Substitutions in a nanobody against a response regulator receiver domain

The target was a response regulator receiver domain-containing protein from Bacteroidota.

Target sequence: MKKQIVVVEDNYSIRELIEYILEDYQIEVISFGTAGDFRNAMAGVNPDLYLLDIMLPDGNGVDLCQELKAEPASRETPIIMMSAHFDEGQVECGAEDFIAKPFDIDNLISRIEHQIA

Starting nanobody, numbered sequentially along the chain: QVQLQESGGGLVQAGGSLRLSCTTSGFVSNIPSLSWFRQAPGEEREFVGAISMSSGKDYYADSVKGRFTISRDNAKNTFYLQMNSLKTEDTAVYYCAADVVDPDGEYYNNEEFYWGQGTQVTVSS

Backbone model:
Amino acid sequence: MKKQIVVVEDNYSIRELIEYILEDYQIEVISFGTAGDFRNAMAGVNPDLYLLDIMLPDGNGVDLCQELKAEPASRETPIIMMSAHFDEGQVECGAEDFIAKPFDIDNLISRIEHQIA
Amino acid sequence: QVQLQESGGGLVQAGGSLRLSCTTSGFVSNIPSLSWFRQAPGEEREFVGAISMSSGKDYYADSVKGRFTISRDNAKNTFYLQMNSLKTEDTAVYYCAADVVDPDGEYYNNEEFYWGQGTQVTVSS
């Protein structure tokens, strides 16, 4: 059974890169470019992991993390935060892991696999 | 500052081969991966492939898998895209791209790829 992750990241090239590298690991990616697009779709998705960029064009990924941890349906689902500025990720939101950008492809895969194993 | 420069593009008949080069300079040791993208006129940039600097493992879009190969020459800070069995739909401007870590500061640690200027590949039938 294929694992599924949700990615919220405004950079189209980064979303596409993540999708193609995870395909080799039998991981399906559903991606959104904005917090708003994700919020509009979140009731219809039930992924094995959320990968959230902190800096989004219409908001802060920390807020998304807090929202997901507050909802019973998503509370137990692992969240990994992505940040270009490490101190922006210091806000407590309940995320299970952090990845600095730019990320190493192998490190990204390893951290995702660790959380969804 | 990291600079990327592609070369090796040109006109080739369908079924032929080309090798593109991407020469990197600046903070080369801070490139965790290098990617190739392409863009046909009027289309969005699309992923072609990537190589991890730590493991050397490569990844490809389905449309080029088995035909394209990424490699590198660490002694020359050069990456290659070997394109075989070219098709007319491979016609595009090809870009190499990298996310880099600036060792000195946050002004260069951004969320955007560093891009080369591109090299045109034209595949004729």

All structures and binding effects here were predicted by computer, not measured in a laboratory.

1. In the model, K57F made the binder far less sticky toward the target. Lys57, in CDR2, had hydrogen-bonded to the target's Tyr25, which a phenylalanine side chain cannot do. The candidate had no reliable pose, so the lost bond is only a possible cause.

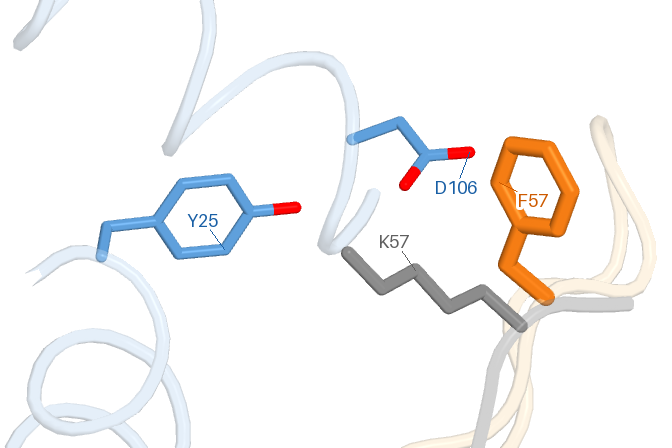
K57F beside target Tyr25 and Asp106, with the old side chain gray, the new one orange and target residues blue. These views use one predicted model apiece and draw its polar contacts as dashes; the text counts only contacts that most of the models share.

2. As the predictions had it, S54F was a loss for binding. Ser54 in CDR2 had hydrogen-bonded to target Asp104 and Asp106. This candidate could not be placed with confidence, but a greasy ring seems a poor partner for those carboxylates.

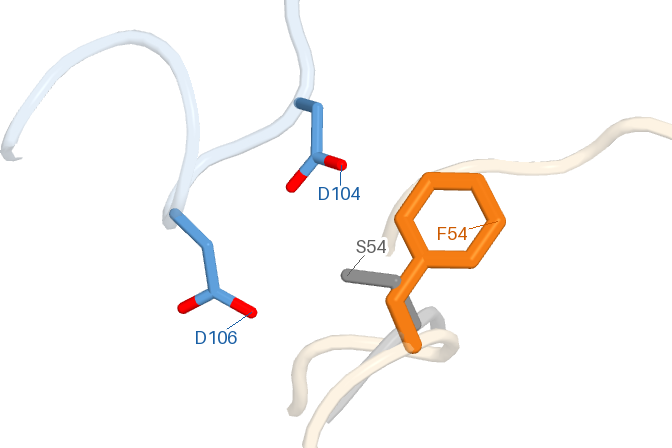
S54F with target Asp104 and Asp106.

3. The F113V variant was predicted to be a far worse binder than the starting design, still the best so far. Phe113 in CDR3 had rested against the target's helical Ser13 and Ile14. No dependable pose emerged, though valine may be too short to cover that surface.

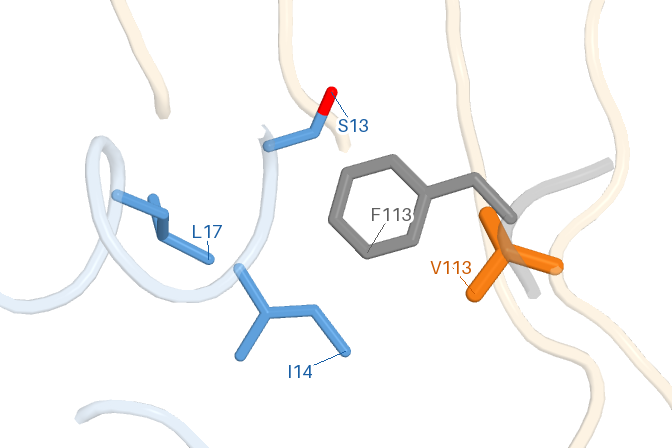
F113V laid onto the earlier design's pose, with target Ser13, Ile14 and Leu17.

4. Y59K left the modelled binder less sticky. Tyr59 in CDR2 had lain against target Ile21, Asp24, Ile105 and Ile109. Lysine's placement was uncertain, but a flexible, charged chain probably suits this largely hydrophobic patch less well than a ring.

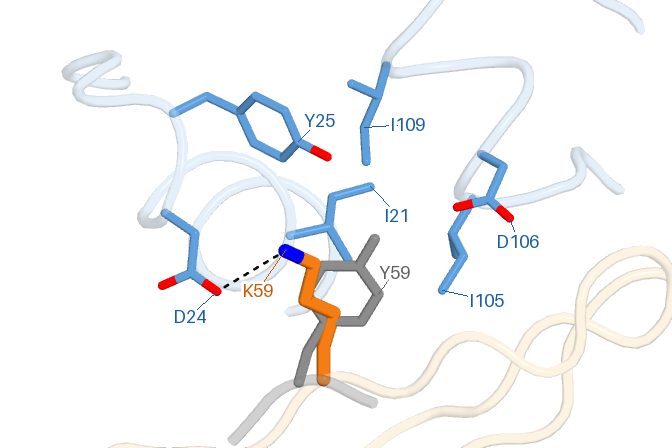
Y59K among target Ile21, Asp24, Tyr25, Ile105 and Ile109.

5. S52A was a predicted gain for binding and was carried forward. This CDR2 position traded a hydrogen bond to target Asp106 for contact with Ile105, suggesting that a small nonpolar group fit better. The gain came even though binder Ser54 lost its bond to target Asp104, and binder Pro32 and Val101 lost touch with target Pro102.

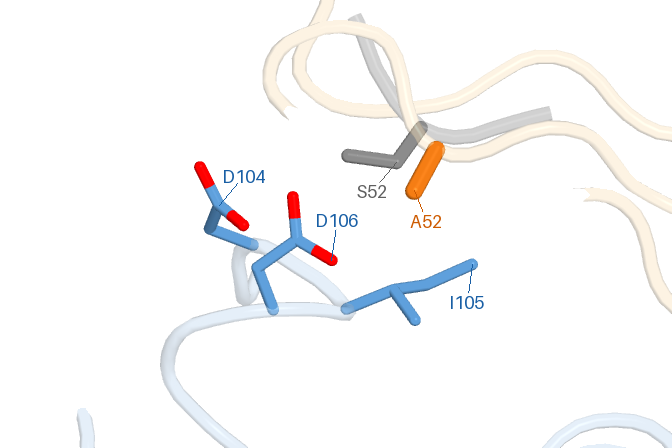
S52A with target Asp104, Ile105 and Asp106.

6. The P32L variant was computed to bind better than the best design so far, and it was kept. In CDR1, proline had touched target Asp104, whereas leucine reached Pro102 and Phe103, nonpolar loop residues that suit its hydrocarbon side chain. Binder Ser54 also regained its hydrogen bond to target Asp104.

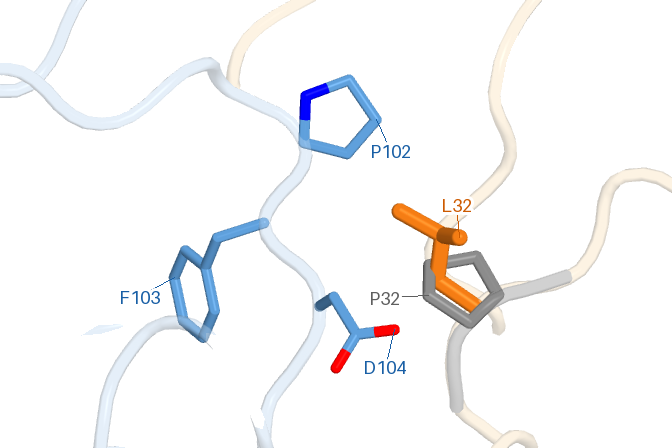
P32L with target Pro102, Phe103 and Asp104.

7. In the model, K57R made the binder about as sticky as before. Lys57 by now simply leaned on target Tyr25. Arginine kept that contact and added a hydrogen bond to Tyr25 and a salt bridge to target Asp24. The contacts do not explain why this brought no benefit, and lysine stayed.

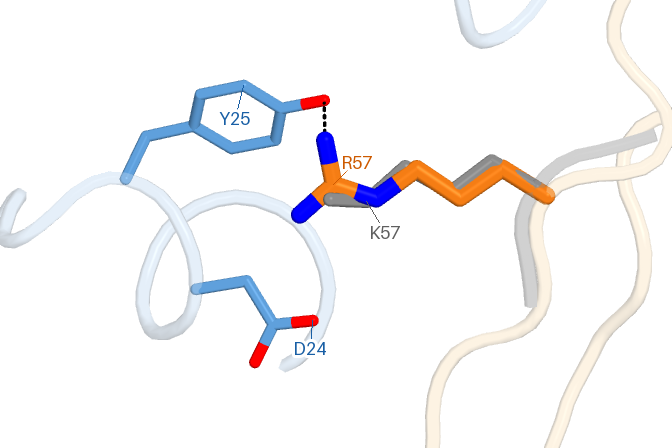
K57R with target Asp24 and Tyr25.

8. F113V, now alongside Leu32 and Ala52, was a large predicted loss for binding. The ring had covered target Leu17 as well as Ser13 and Ile14, and valine again gave no trustworthy pose. The gains elsewhere apparently could not make up for its removal.

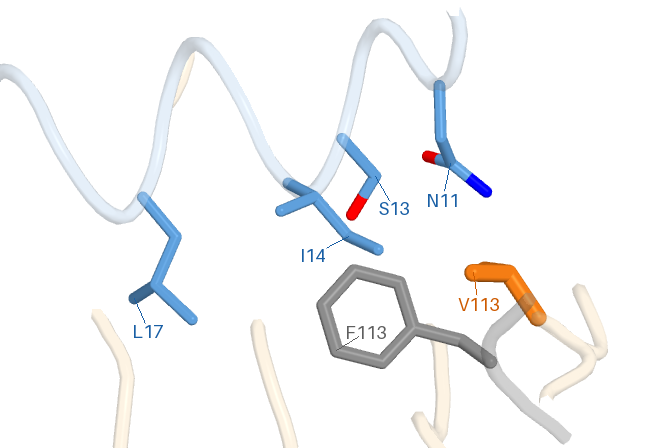
F113V with target Asn11, Ser13, Ile14 and Leu17.

9. The N110D variant was predicted to be about as good a binder as the best design so far, and it was not kept. Neither side chain at this CDR3 position made a lasting contact with the target, which may be why the added charge mattered little.

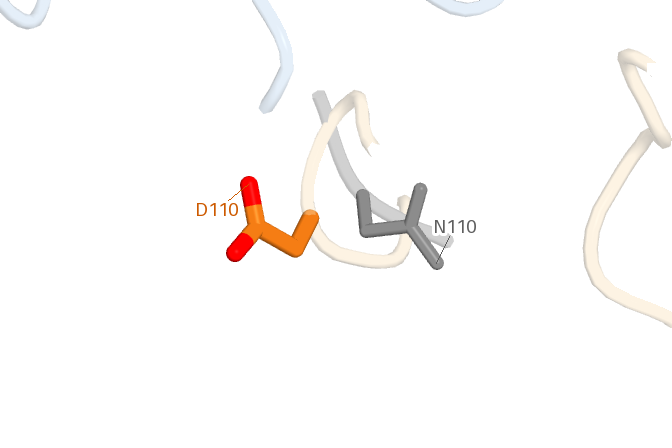
N110D, with no target residue near enough to be drawn.

10. Y59V rendered the modelled binder far less sticky. Valine still touched target Ile21 and Asp24, but gave up tyrosine's packing against Tyr25 and Ile105 and its hydrogen bond to Tyr25. The salt bridge to target Asp24 also passed from binder Lys65 to Lys57. Valine seems too short to span the patch.

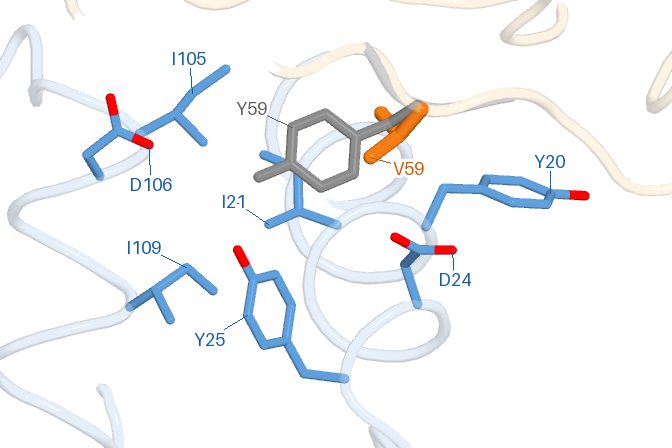
Y59V among target Ile21, Asp24, Tyr25 and Ile105.

11. By the calculations, F113M was a loss for binding. Methionine held none of the ring's contacts with target Ser13, Ile14 and Leu17. Elsewhere, binder Glu112 gained a hydrogen bond to target Asn11, while binder Leu32 slipped off target Phe103. Hydrophobicity alone did not appear to replace a flat, rigid ring.

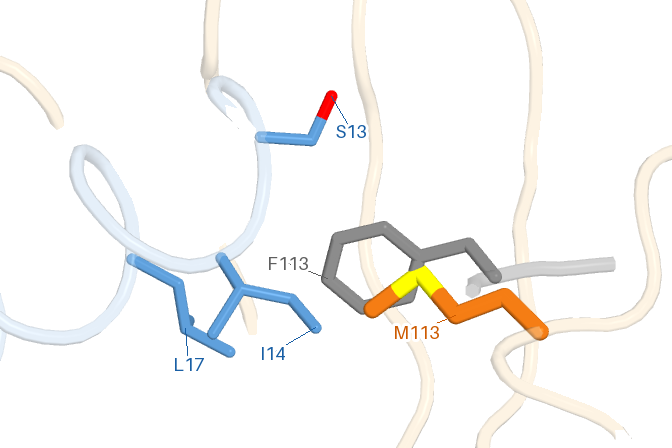
F113M with target Ser13, Ile14 and Leu17.

12. The Y108P variant was predicted to bind better than the best design so far, and took its place. Tyr108 in CDR3 had made a backbone-to-backbone hydrogen bond with target Ala84, while proline only grazed Ala84 and His85. These contacts do not account for the gain, although proline may have stiffened the binder's loop in a useful shape.

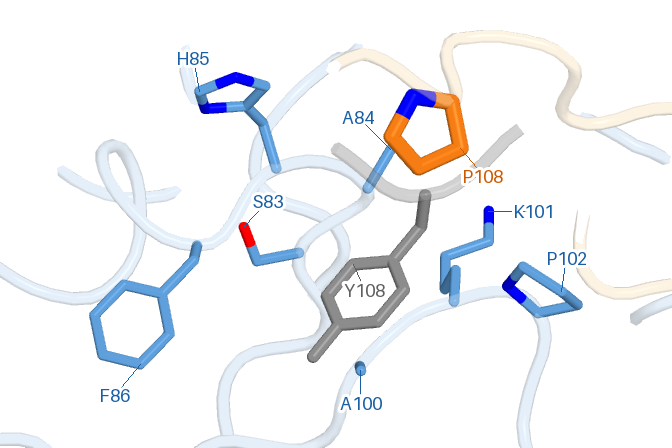
Y108P near target Ala84, His85, Phe86 and Lys101.

13. With Pro108 in place, Y59V made the binder far less sticky in the model. Valine touched target Tyr20, Ile21 and Asp24, but again lost Tyr25 and Ile105, and binder Lys57 again took over the salt bridge from Lys65. Binder Glu111 no longer sat near the like charges of target Glu9 and Asp10, yet this did not rescue the candidate.

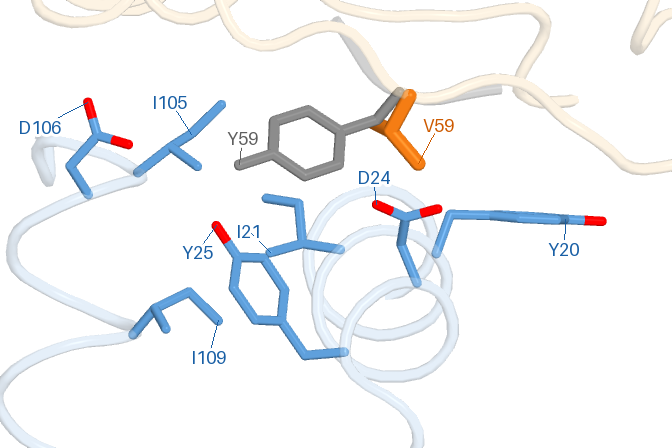
Y59V among target Tyr20, Ile21, Asp24, Tyr25 and Ile105.

14. D99L was a computed gain for binding and was carried forward. Asp99 in CDR3 had touched target Pro102, and leucine extended that contact to Phe103. Binder Glu111 also ceased to lie close to target Glu9, Asp10 and Asp53. Better nonpolar packing and less charge repulsion could both have contributed.

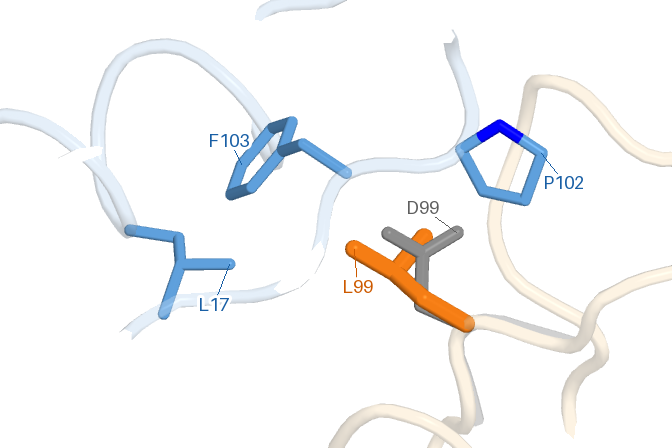
D99L with target Leu17, Pro102 and Phe103.

15. The L32Q variant was predicted to be a worse binder than the best design so far. Leucine had lain along target Pro102, Phe103 and Asp104, but glutamine kept only Asp104. Its polar amide probably matched the nonpolar part of this loop poorly.

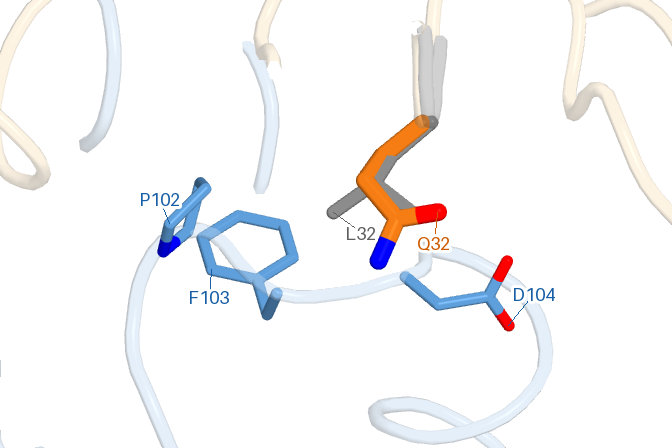
L32Q with target Pro102, Phe103 and Asp104.

16. A52Y left the modelled binder far less sticky. Alanine had tucked against target Ile105, and the tyrosine candidate found no convincing pose. Since serine and alanine had both been accommodated, the likely problem was lack of room.

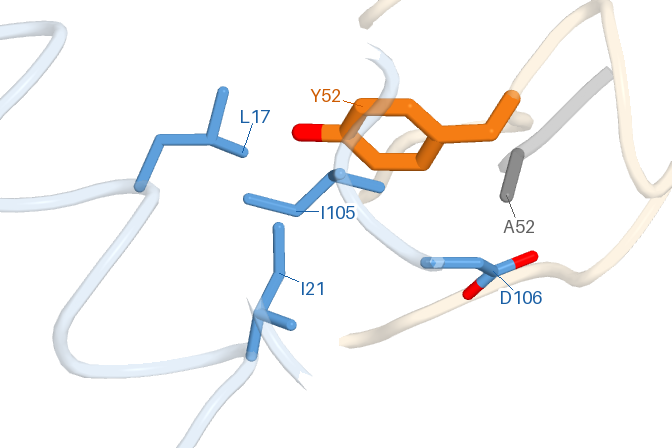
A52Y with target Leu17, Ile21, Ile105 and Asp106.

17. As the predictions had it, F113S was a heavy loss for binding. The candidate could not be positioned reliably, but small, polar serine would offer little to replace the ring's packing against target Ser13, Ile14 and Leu17.

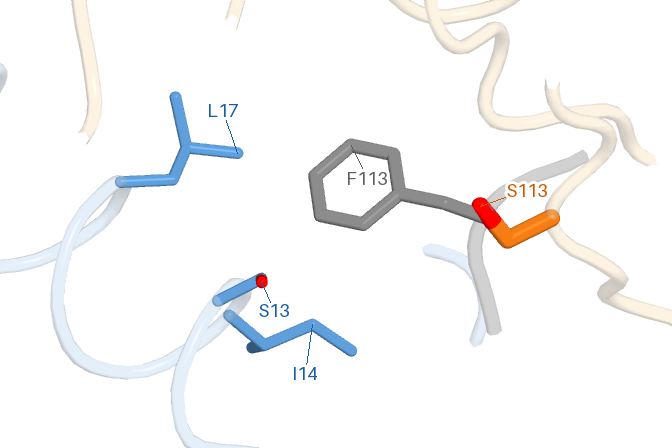
F113S laid onto the earlier design's pose, with target Ser13, Ile14 and Leu17.

18. The L32F variant was expected to bind far worse than the best design so far. Leucine had fitted against target Pro102, Phe103 and Asp104, whereas phenylalanine left the pose unresolved. Both are hydrophobic, so the ring's bulk or shape was the likelier obstacle.

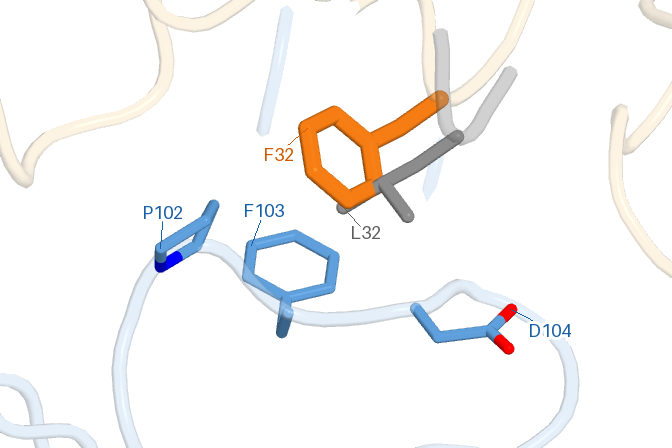
L32F with target Pro102, Phe103 and Asp104.

The best design overall was P32L/S52A/D99L/Y108P, from candidate 14. It was predicted to bind far better than the start, with a confidently modelled interface.

Final sequence: QVQLQESGGGLVQAGGSLRLSCTTSGFVSNILSLSWFRQAPGEEREFVGAIAMSSGKDYYADSVKGRFTISRDNAKNTFYLQMNSLKTEDTAVYYCAALVVDPDGEYPNNEEFYWGQGTQVTVSS

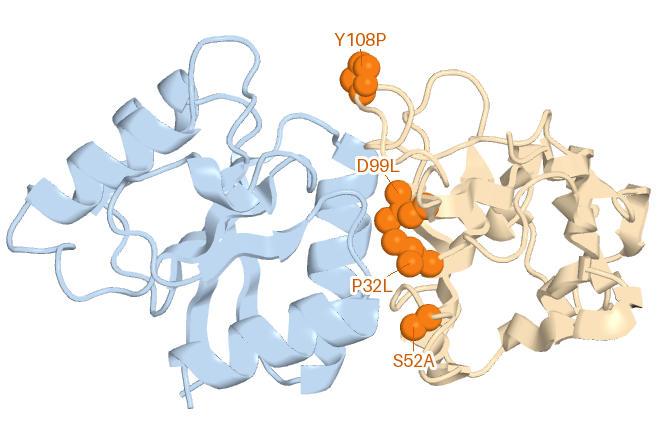
The whole final complex, with the target pale blue, the binder pale orange and the side chains that differ from the start as orange spheres.

For this target, the predictions favored aromatic rings against the helices: binder Phe113 on target Ser13, Ile14 and Leu17, and binder Tyr59 across target Ile21, Asp24, Tyr25 and Ile105. They also favored leucines at binder positions 32 and 99 against the target's Pro102 and Phe103, a small alanine at 52 beside target Ile105, and, for less clear reasons, proline at 108. Near the target's acidic residues, polar side chains fared best among those tried, with serine at binder position 54 and lysine or arginine at 57. The changes to avoid, by these predictions, were removing the rings at 59 and 113, adding rings at 32, 52, 54 or 57, and putting a polar side chain at 32 or an acidic one at 99.